Edits to a minibinder against the endoribonuclease YbeY

Target, YbeY from Acidobacteriota (possibly a single domain): MGRRSGRVIALETTLLNRQRKVAIDRTALERFLGRLTRHVPPGTANAWSVCLVSDRRIRQLNREFRCTDRVTDVLSFSGDGEPDPDGNLYLGDVVISASSAKREAGLHGHSLRKELQTLVLHGYLHLLGYDHETDDGCMMRLQRRLQRELIDAGAEQ

Starting binder, 92 residues: SIYDIFVESDGPRMRDAYPIVRRMLDRLAERLEEGPVTPEEVARLYVEAVDELKARGLSDRDVRAEVKWAIRMLLLYYESKRKVKAGRGDDD

A model of the two together, with the target as the first chain:
């Protein structure tokens, strides 16, 4: 039983690496997840995940959930209302193609670490309910500010 | 079936856990084809799988996280296929 009567449950942040083609600095990414959620708390949710997958897998997910048979760099799956089996209120899941992130990092002259952090930030804002297609630029302005504060400032370390 | 996308893992720990996890997801999918499930039913199926994994020494935190992720994806598949938001530049 994951539910504790009367206690505030700490945020459960989970990183799943389901691909082997791209080397991942797991510790650095987990540290970033902690910094992100402390800086921008997820409201009432107490669990979320980031899952790294292959191009093939994210293409399959994009096809099945968005009717788009193409590779994409990130997808967000909102955890709309139901508790998980441990009783956690789930914010959602961010799914990233590690191979797409590596290619985009190369094209932009960024490290893979920076690119992964940027994609996580983008997906996380979607889980919080931001939608850059309908919000007059609010999400993108917030994302740029958070990139400066959380990603660009710490990139050299 | 679509749920096969949700159970595969390249890690050796999931390889050994896979038969147990697959069986649980098969049962959940069968129930979902018959109608909606309650959170209690999902939790019961999850606990049964985790207990079996524990008996085999396979129930670490990463394996349990994979199982919960697979459950969430399967539920989303059956209840709402369009809740996902696209990444940068993927959707106009």
């Amino acid at each position: 039983m994951g539910r504790r009567s009367g206690r505030v449950i700490a945020l459960e942040t989970t990183l799943l690496n389901r691909q082997r083609k791209v080397a991942i600095d797991r510790t650095a990414l987990e540290r970033f997840l902690g910094r992100l959620t402390r800086h921008v708390p997820p409201g009432t949710a107490n669990a979320w995940s980031v899952c790294l997958v292959s191009d093939r897998r994210i293409r399959q997910l994009n096809r099945e959930f968005r009717c788009t048979d193409r590779v994409t760099d990130v997808l967000s799956f909102s955890g709309d209302g139901e508790p998980d089996p441990d009783g956690n209120l789930y914010l959602g899941d961010v799914v990233i193609s590690a191979s797409s992130a590596k290619r985009e990092a190369g094209l932009h002259g960024h490290s893979l670490r920076k690119e992964l952090q940027t994609l996580v930030l983008h997906g996380y804002l979607h889980l919080l309910g931001y939608d850059h297609e309908t919000d007059d630029g609010c999400m993108m302005r917030l994302q740029r500010r958070l990139q400066r504060e959380l990603i660009d400032a710490g990139a050299e370390q | 079936s679509i749920y096969d996308i949700f159970v595969e893992s390249d890690g050796p720990r999931m390889r050994d856990a896979y038969p147990i996890v697959r069986r649980m997801l098969d049962r959940l999918a069968e129930r979902l084809e018959e109608g909606p499930v309650t959170p209690e039913e999902v939790a019961r199926l999850y606990v049964e799988a985790v207990d079996e994994l524990k008996a085999r020494g396979l129930s670490d935190r990463d394996v349990r996280a994979e199982v919960k992720w697979a459950i969430r994806m399967l539920l989303l598949y059956y209840e709402s296929k369009r809740k996902v938001k696209a990444g940068r530049g993927d959707d106009d």

The site spanned a strand surface of the target (L16, C51, F77, D93), nearby loops (R18, P85, Y90) and a helix carrying R57, E64 and F65. The binder met it mainly through its first and fourth helices. All structures and outcomes were computed, and none was checked by experiment.

Round 1. The edits were F6Y and A65F. Binder F6, in the first helix, packed on target F65 and hydrogen-bonded to R18 through backbone; binder A65, in the fourth, grazed target T14 and L16. The mutant was predicted to bind less avidly than the starting design. Y6 lost the hydrogen bond, the new phenylalanine met target T14, S49 and Y90, and the pose shifted. The added bulk may have displaced the binder, though neither edit was isolated.

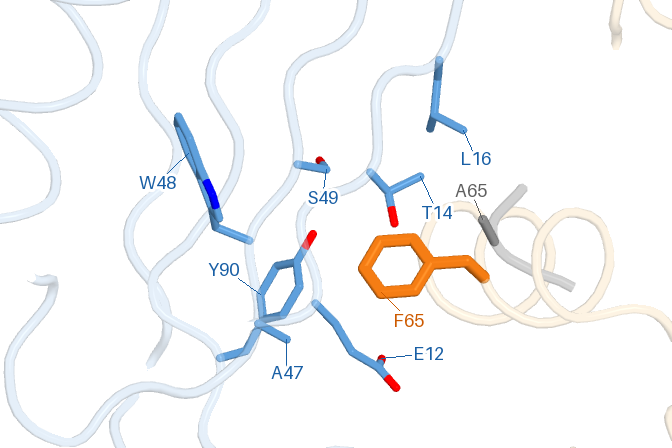
A65F near target T14, S49 and Y90, with the old side chain gray, the new one orange and target residues blue. Here and below, any dashes link polar atoms that lie close in one sampled model; the description keeps to bonds found in a majority of the models.

Round 2. Y77D replaced a fourth-helix tyrosine that packed on target F65. With it in place, the binder underperformed the starting design in the prediction. D77 still touched F65 but lay close to target E64, so charge repulsion and the loss of an aromatic ring were likely causes.

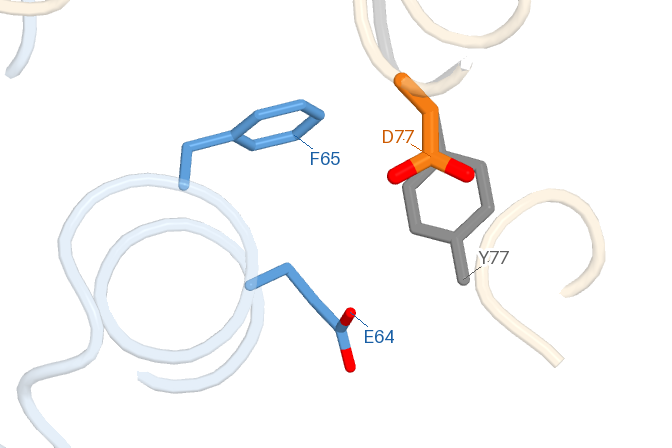
Y77D beside target E64 and F65.

Round 3. I71S changed a fourth-helix residue that only brushed target P85. Predicted binding stayed flat, and the starting design remained the current lead. Serine made no lasting contact, suggesting that the isoleucine had contributed little.

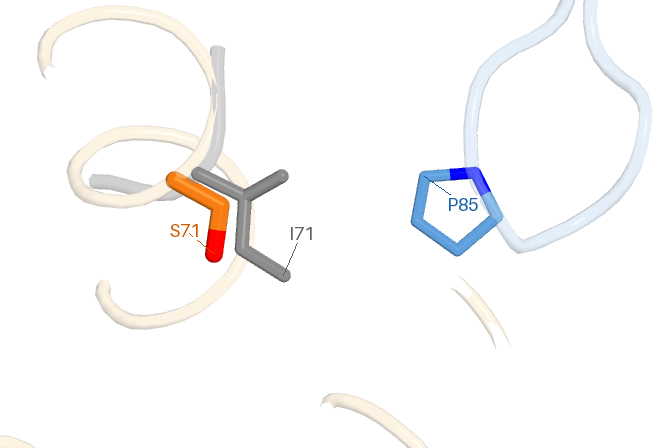
I71S beside target P85.

Round 4. R72I removed a fourth-helix arginine that packed against and hydrogen-bonded to target Y90 and formed a salt bridge with D93. The edit sharply lowered predicted binding, and the variant could not be placed reliably on the target. A short, nonpolar side chain presumably could not replace those polar interactions.

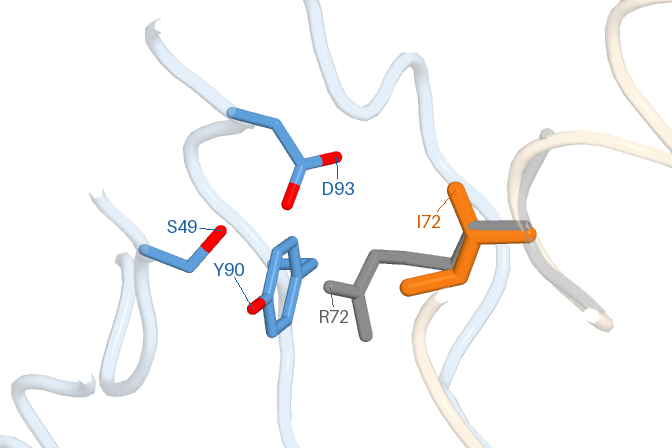
R72I laid onto the earlier design's pose, near target S49, Y90 and D93.

Round 5. G11N altered a loop residue with no persistent target contact, and Y77W enlarged the ring resting on target F65. This mutant was expected to bind more avidly and became the current lead. W77 packed on target E64 and F65 and hydrogen-bonded to E64, while N11 stayed clear. The indole, offering a broad face and a hydrogen-bond donor, was the likelier contributor, but was not tested alone.

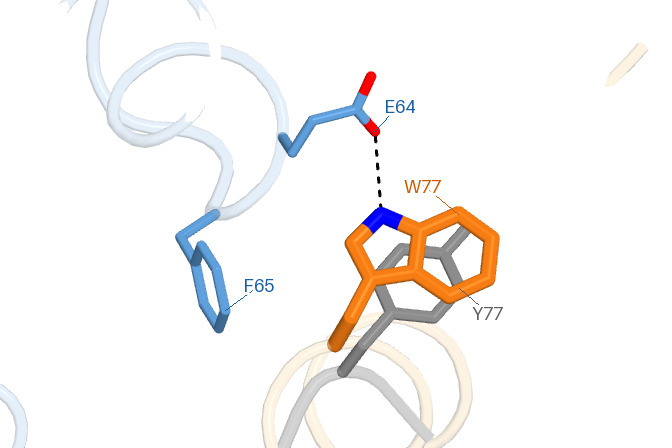
Y77W beside target E64 and F65.

Round 6. S9N changed a loop serine that lightly touched target N17 and R18. With this edit, the modelled binder outperformed the current lead and replaced it. N9 packed on R18, and binder D10 gained a backbone-to-backbone hydrogen bond with the same residue. Asparagine may have helped the two loops lie together.

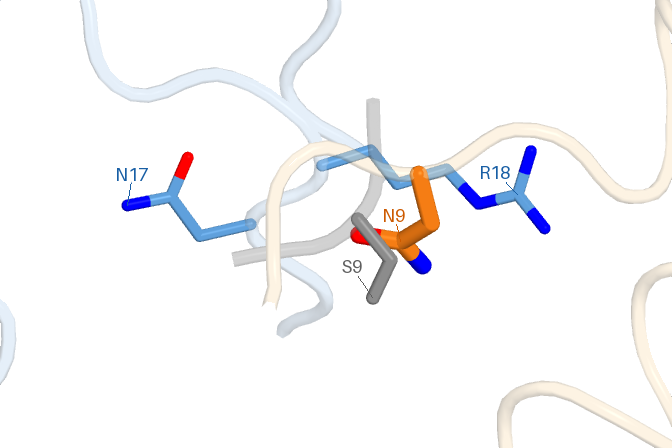
S9N beside target N17 and R18.

Round 7. K85F altered the binder's C-terminal tail at a position without steady target contact. Computed binding stayed level, and the edit was not kept. The phenylalanine found no partner either, which probably explained its lack of effect.

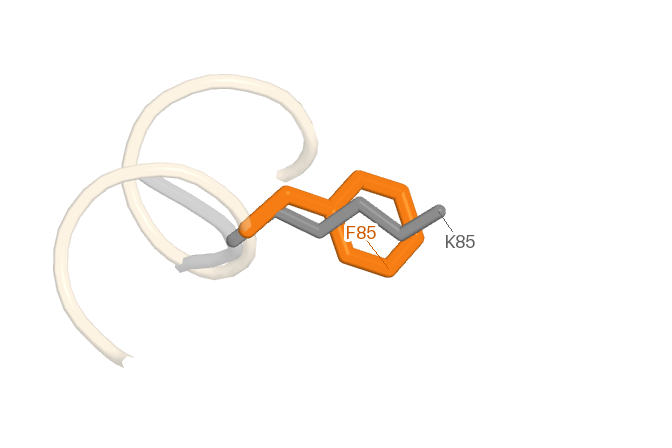
K85F, with no target residue close enough to draw.

Round 8. F6L was paired with R72K. Binder F6 packed on target L61 and F65 and bonded to R18 through backbone, while R72 engaged Y90 and D93. Together the edits greatly lowered predicted binding. L6 kept only the backbone bond. K72 still packed on Y90 but lost both the hydrogen bond and the salt bridge. Read with round 4, this suggested that arginine's reach and forked tip mattered beyond its charge, although F6L could have contributed.

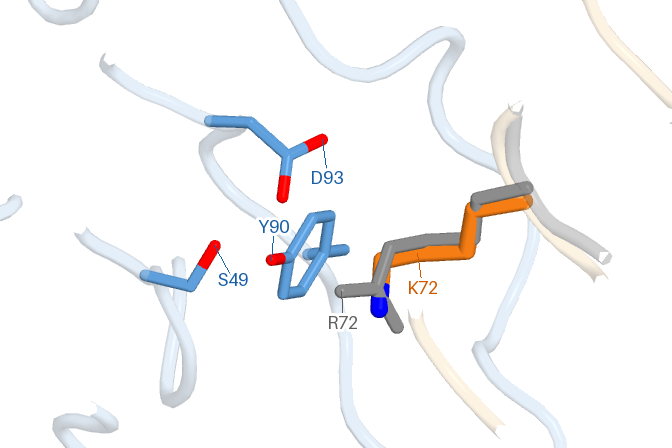
R72K near target S49, Y90 and D93.

Round 9. F6L again replaced the ring lying on target L61 and F65, this time with A86G at a tail position lacking stable contact. The mutant was predicted to bind more avidly and became the current lead. L6 retained just its backbone bond to target R18, while binder I2 gained packing on F65. G86 skimmed target V74, L75, H122 and H126, and binder K85 formed a salt bridge with D131. Glycine's flexibility may have let the tail settle, but credit could not be divided. The result also pointed to R72K as the main liability in round 8.

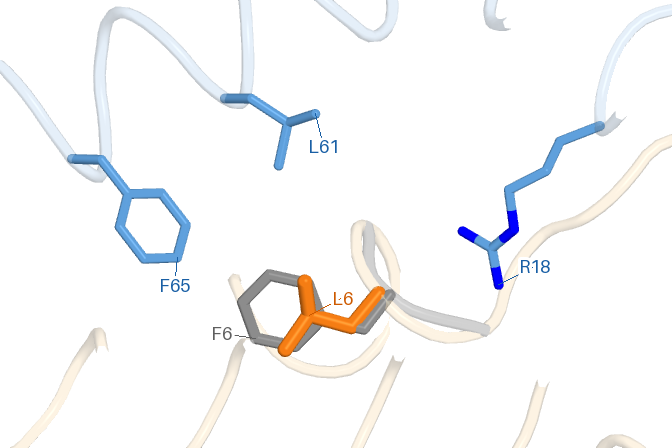
F6L near target R18, L61 and F65.

Round 10. W69F shrank a fourth-helix residue that packed on target L16, R18, C51 and D93. In the prediction, the binder underperformed the current lead. F69 kept those partners and added V95, but binder I5 lost its backbone bond to target R57, and I2 left F65. The smaller ring perhaps filled the site less well and altered how the binder sat.

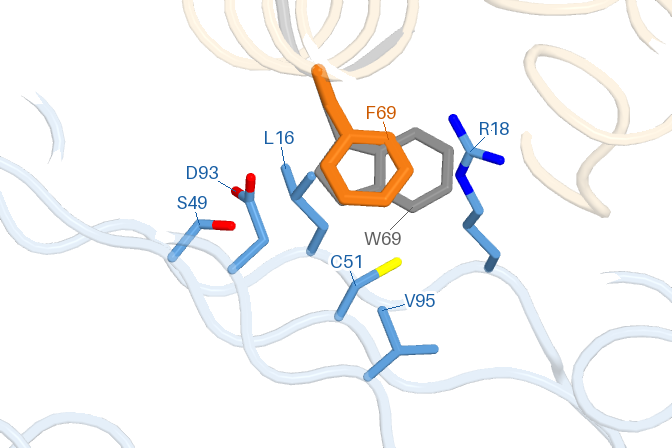
W69F among target L16, R18, C51, D93 and V95.

Round 11. V84P changed a tail valine that now lay against target F65, R66, L75 and F77. Expected binding stayed flat, so valine was retained. Proline lost L75 but kept the other partners and added a backbone hydrogen bond with R66, apparently an even trade.

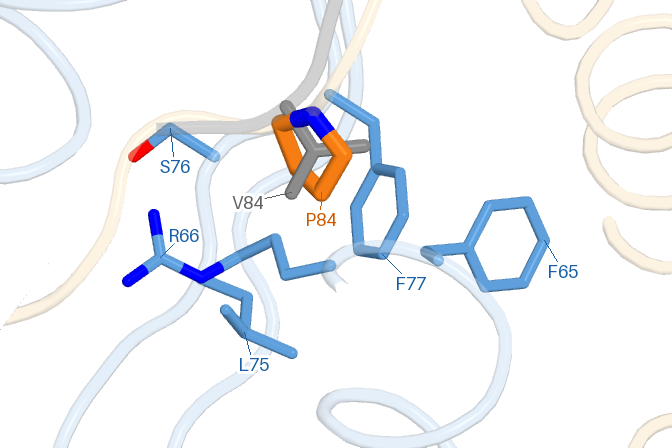
V84P among target F65, R66, L75 and F77.

Round 12. N9Q lengthened the residue packed on target R18, and D92E lengthened the binder's last residue, which grazed target R66 and E133. The pair lowered predicted binding. Neither new side chain held a contact, and binder D10 lost its backbone pairing with R18 and its packing on R18 and Q19. Glutamine plausibly undid the loop fit gained in round 6, though D92E could not be excluded.

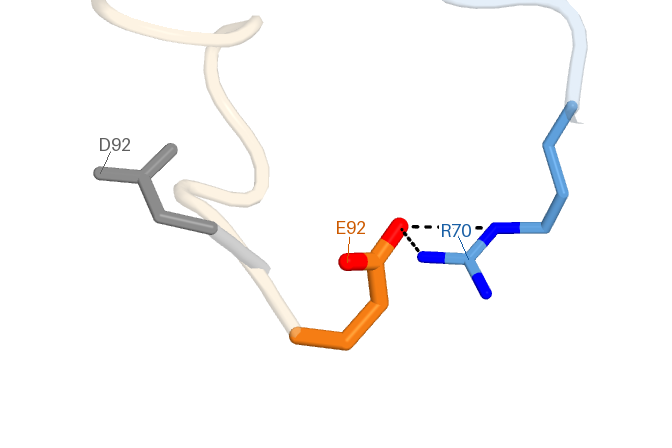
D92E near target R70, with the old binder laid onto the new pose.

Round 13. W69F, at the tryptophan covering target L16, R18, C51 and D93, was combined with K85F. Binder K85 by now packed on target H126, formed a salt bridge with D131 and paired with the S76 backbone. The mutant was expected to bind less avidly than the current lead. F85 kept the backbone pairing and packed on all three but could not form the salt bridge. F69 behaved as in round 10, so it may have sufficed to explain the decline.

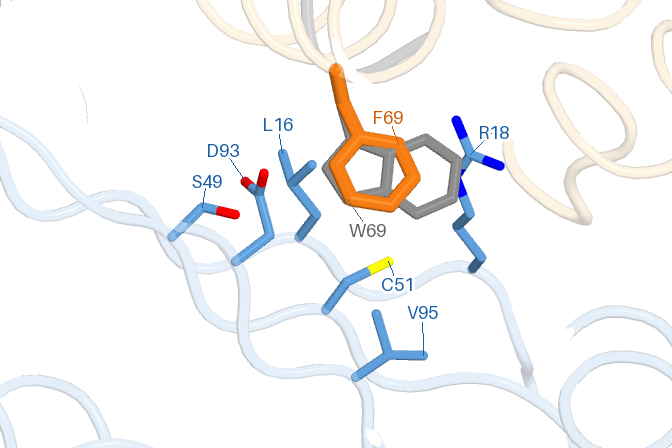
W69F among target L16, R18, C51, D93 and V95.

Round 14. The edits were D10Y and K68H. Binder D10 lay along target R18, Q19 and R20, bonding to the backbone of both arginines; K68, in the fourth helix, packed on target P85 and formed a salt bridge with D86. The modelled binder fell far short of the current lead. Y10 lost Q19 and the backbone pairing with R18, and H68 abandoned the acidic loop for target I9. Each edit removed a charge suited to its surroundings, and either could have driven the loss.

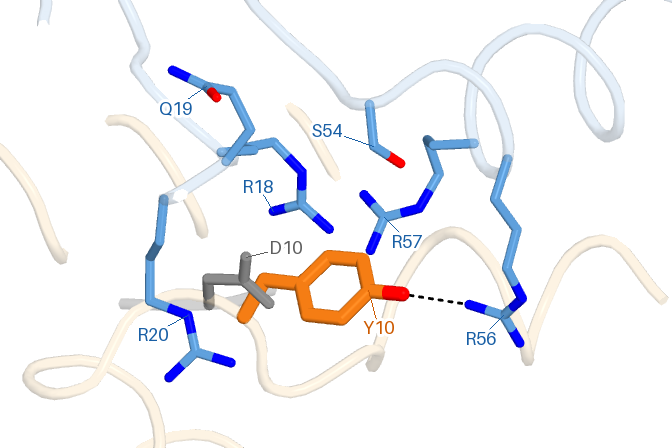
D10Y near target R18, Q19, R20 and R57.

Round 15. L74Y changed a fourth-helix leucine that made no regular target contact. Predicted binding held level, and the edit was dropped. Tyrosine also stayed off the target, and the contacts gained and lost elsewhere seemed to balance.

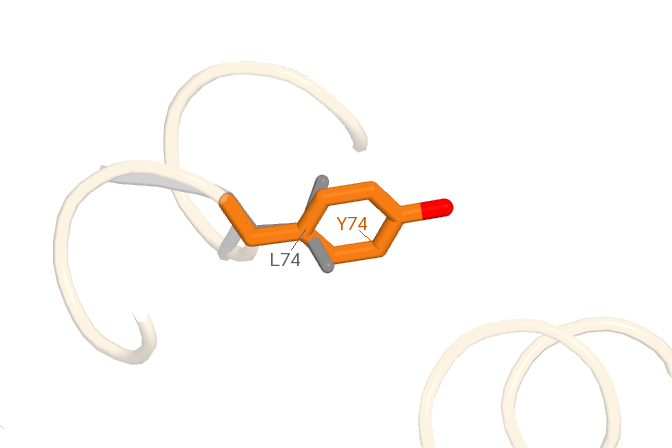
L74Y, with no target residue close enough to draw.

Round 16. A65L enlarged the binder alanine that skirted target T14 and L16. The edit kept computed binding steady and was not adopted. Leucine packed on T14, so there appeared to be room for a moderately larger side chain, but no reward for it.

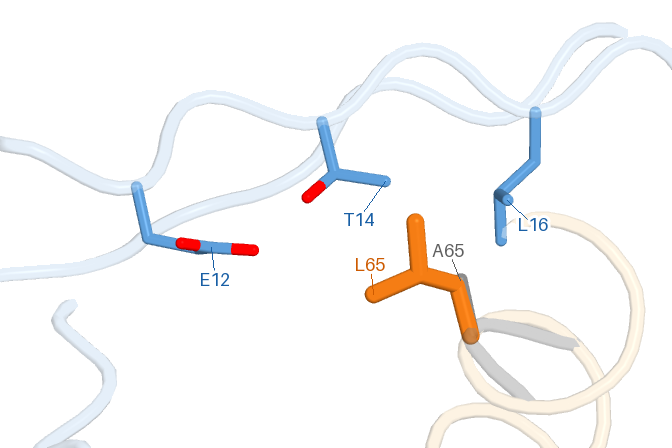
A65L near target E12, T14 and L16.

The best design was that of round 9, carrying F6L, S9N, G11N, Y77W and A86G. It was predicted to bind far better than the start, with a confidently modelled interface.

Final binder: SIYDILVENDNPRMRDAYPIVRRMLDRLAERLEEGPVTPEEVARLYVEAVDELKARGLSDRDVRAEVKWAIRMLLLWYESKRKVKGGRGDDD

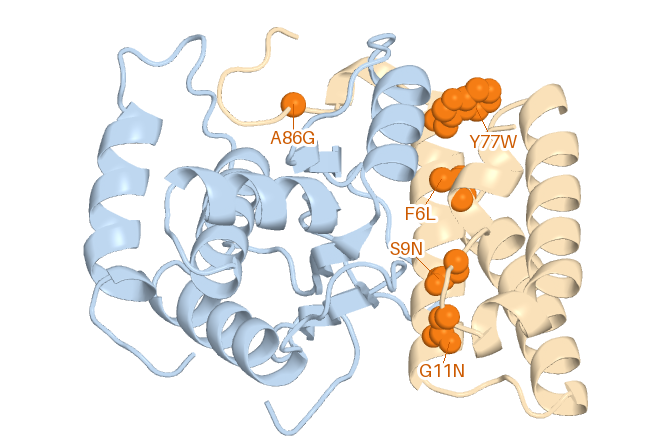
The final complex, with the target pale blue, the binder pale orange and side chains that differ from the start as orange spheres.

The predictions favored a fourth helix with arginine at 72 for target Y90 and D93, tryptophan at 69 over L16 and C51, and tryptophan at 77 against E64 and F65. They also favored asparagine at binder position 9 beside target R18. Paired edits gave less direct support for aspartate at 10 along the target's basic loop, lysine at 68 by D86, and leucine at 6 together with glycine at 86. The tail added packing at 84, where valine or proline served, and backbone bonds to target V74, S76 and S78. Changes at binder positions 71 and 74, and leucine at 65, offered no predicted gain. The changes to avoid were replacing R72, even with lysine, shrinking W69, and placing an acid at 77 next to target E64.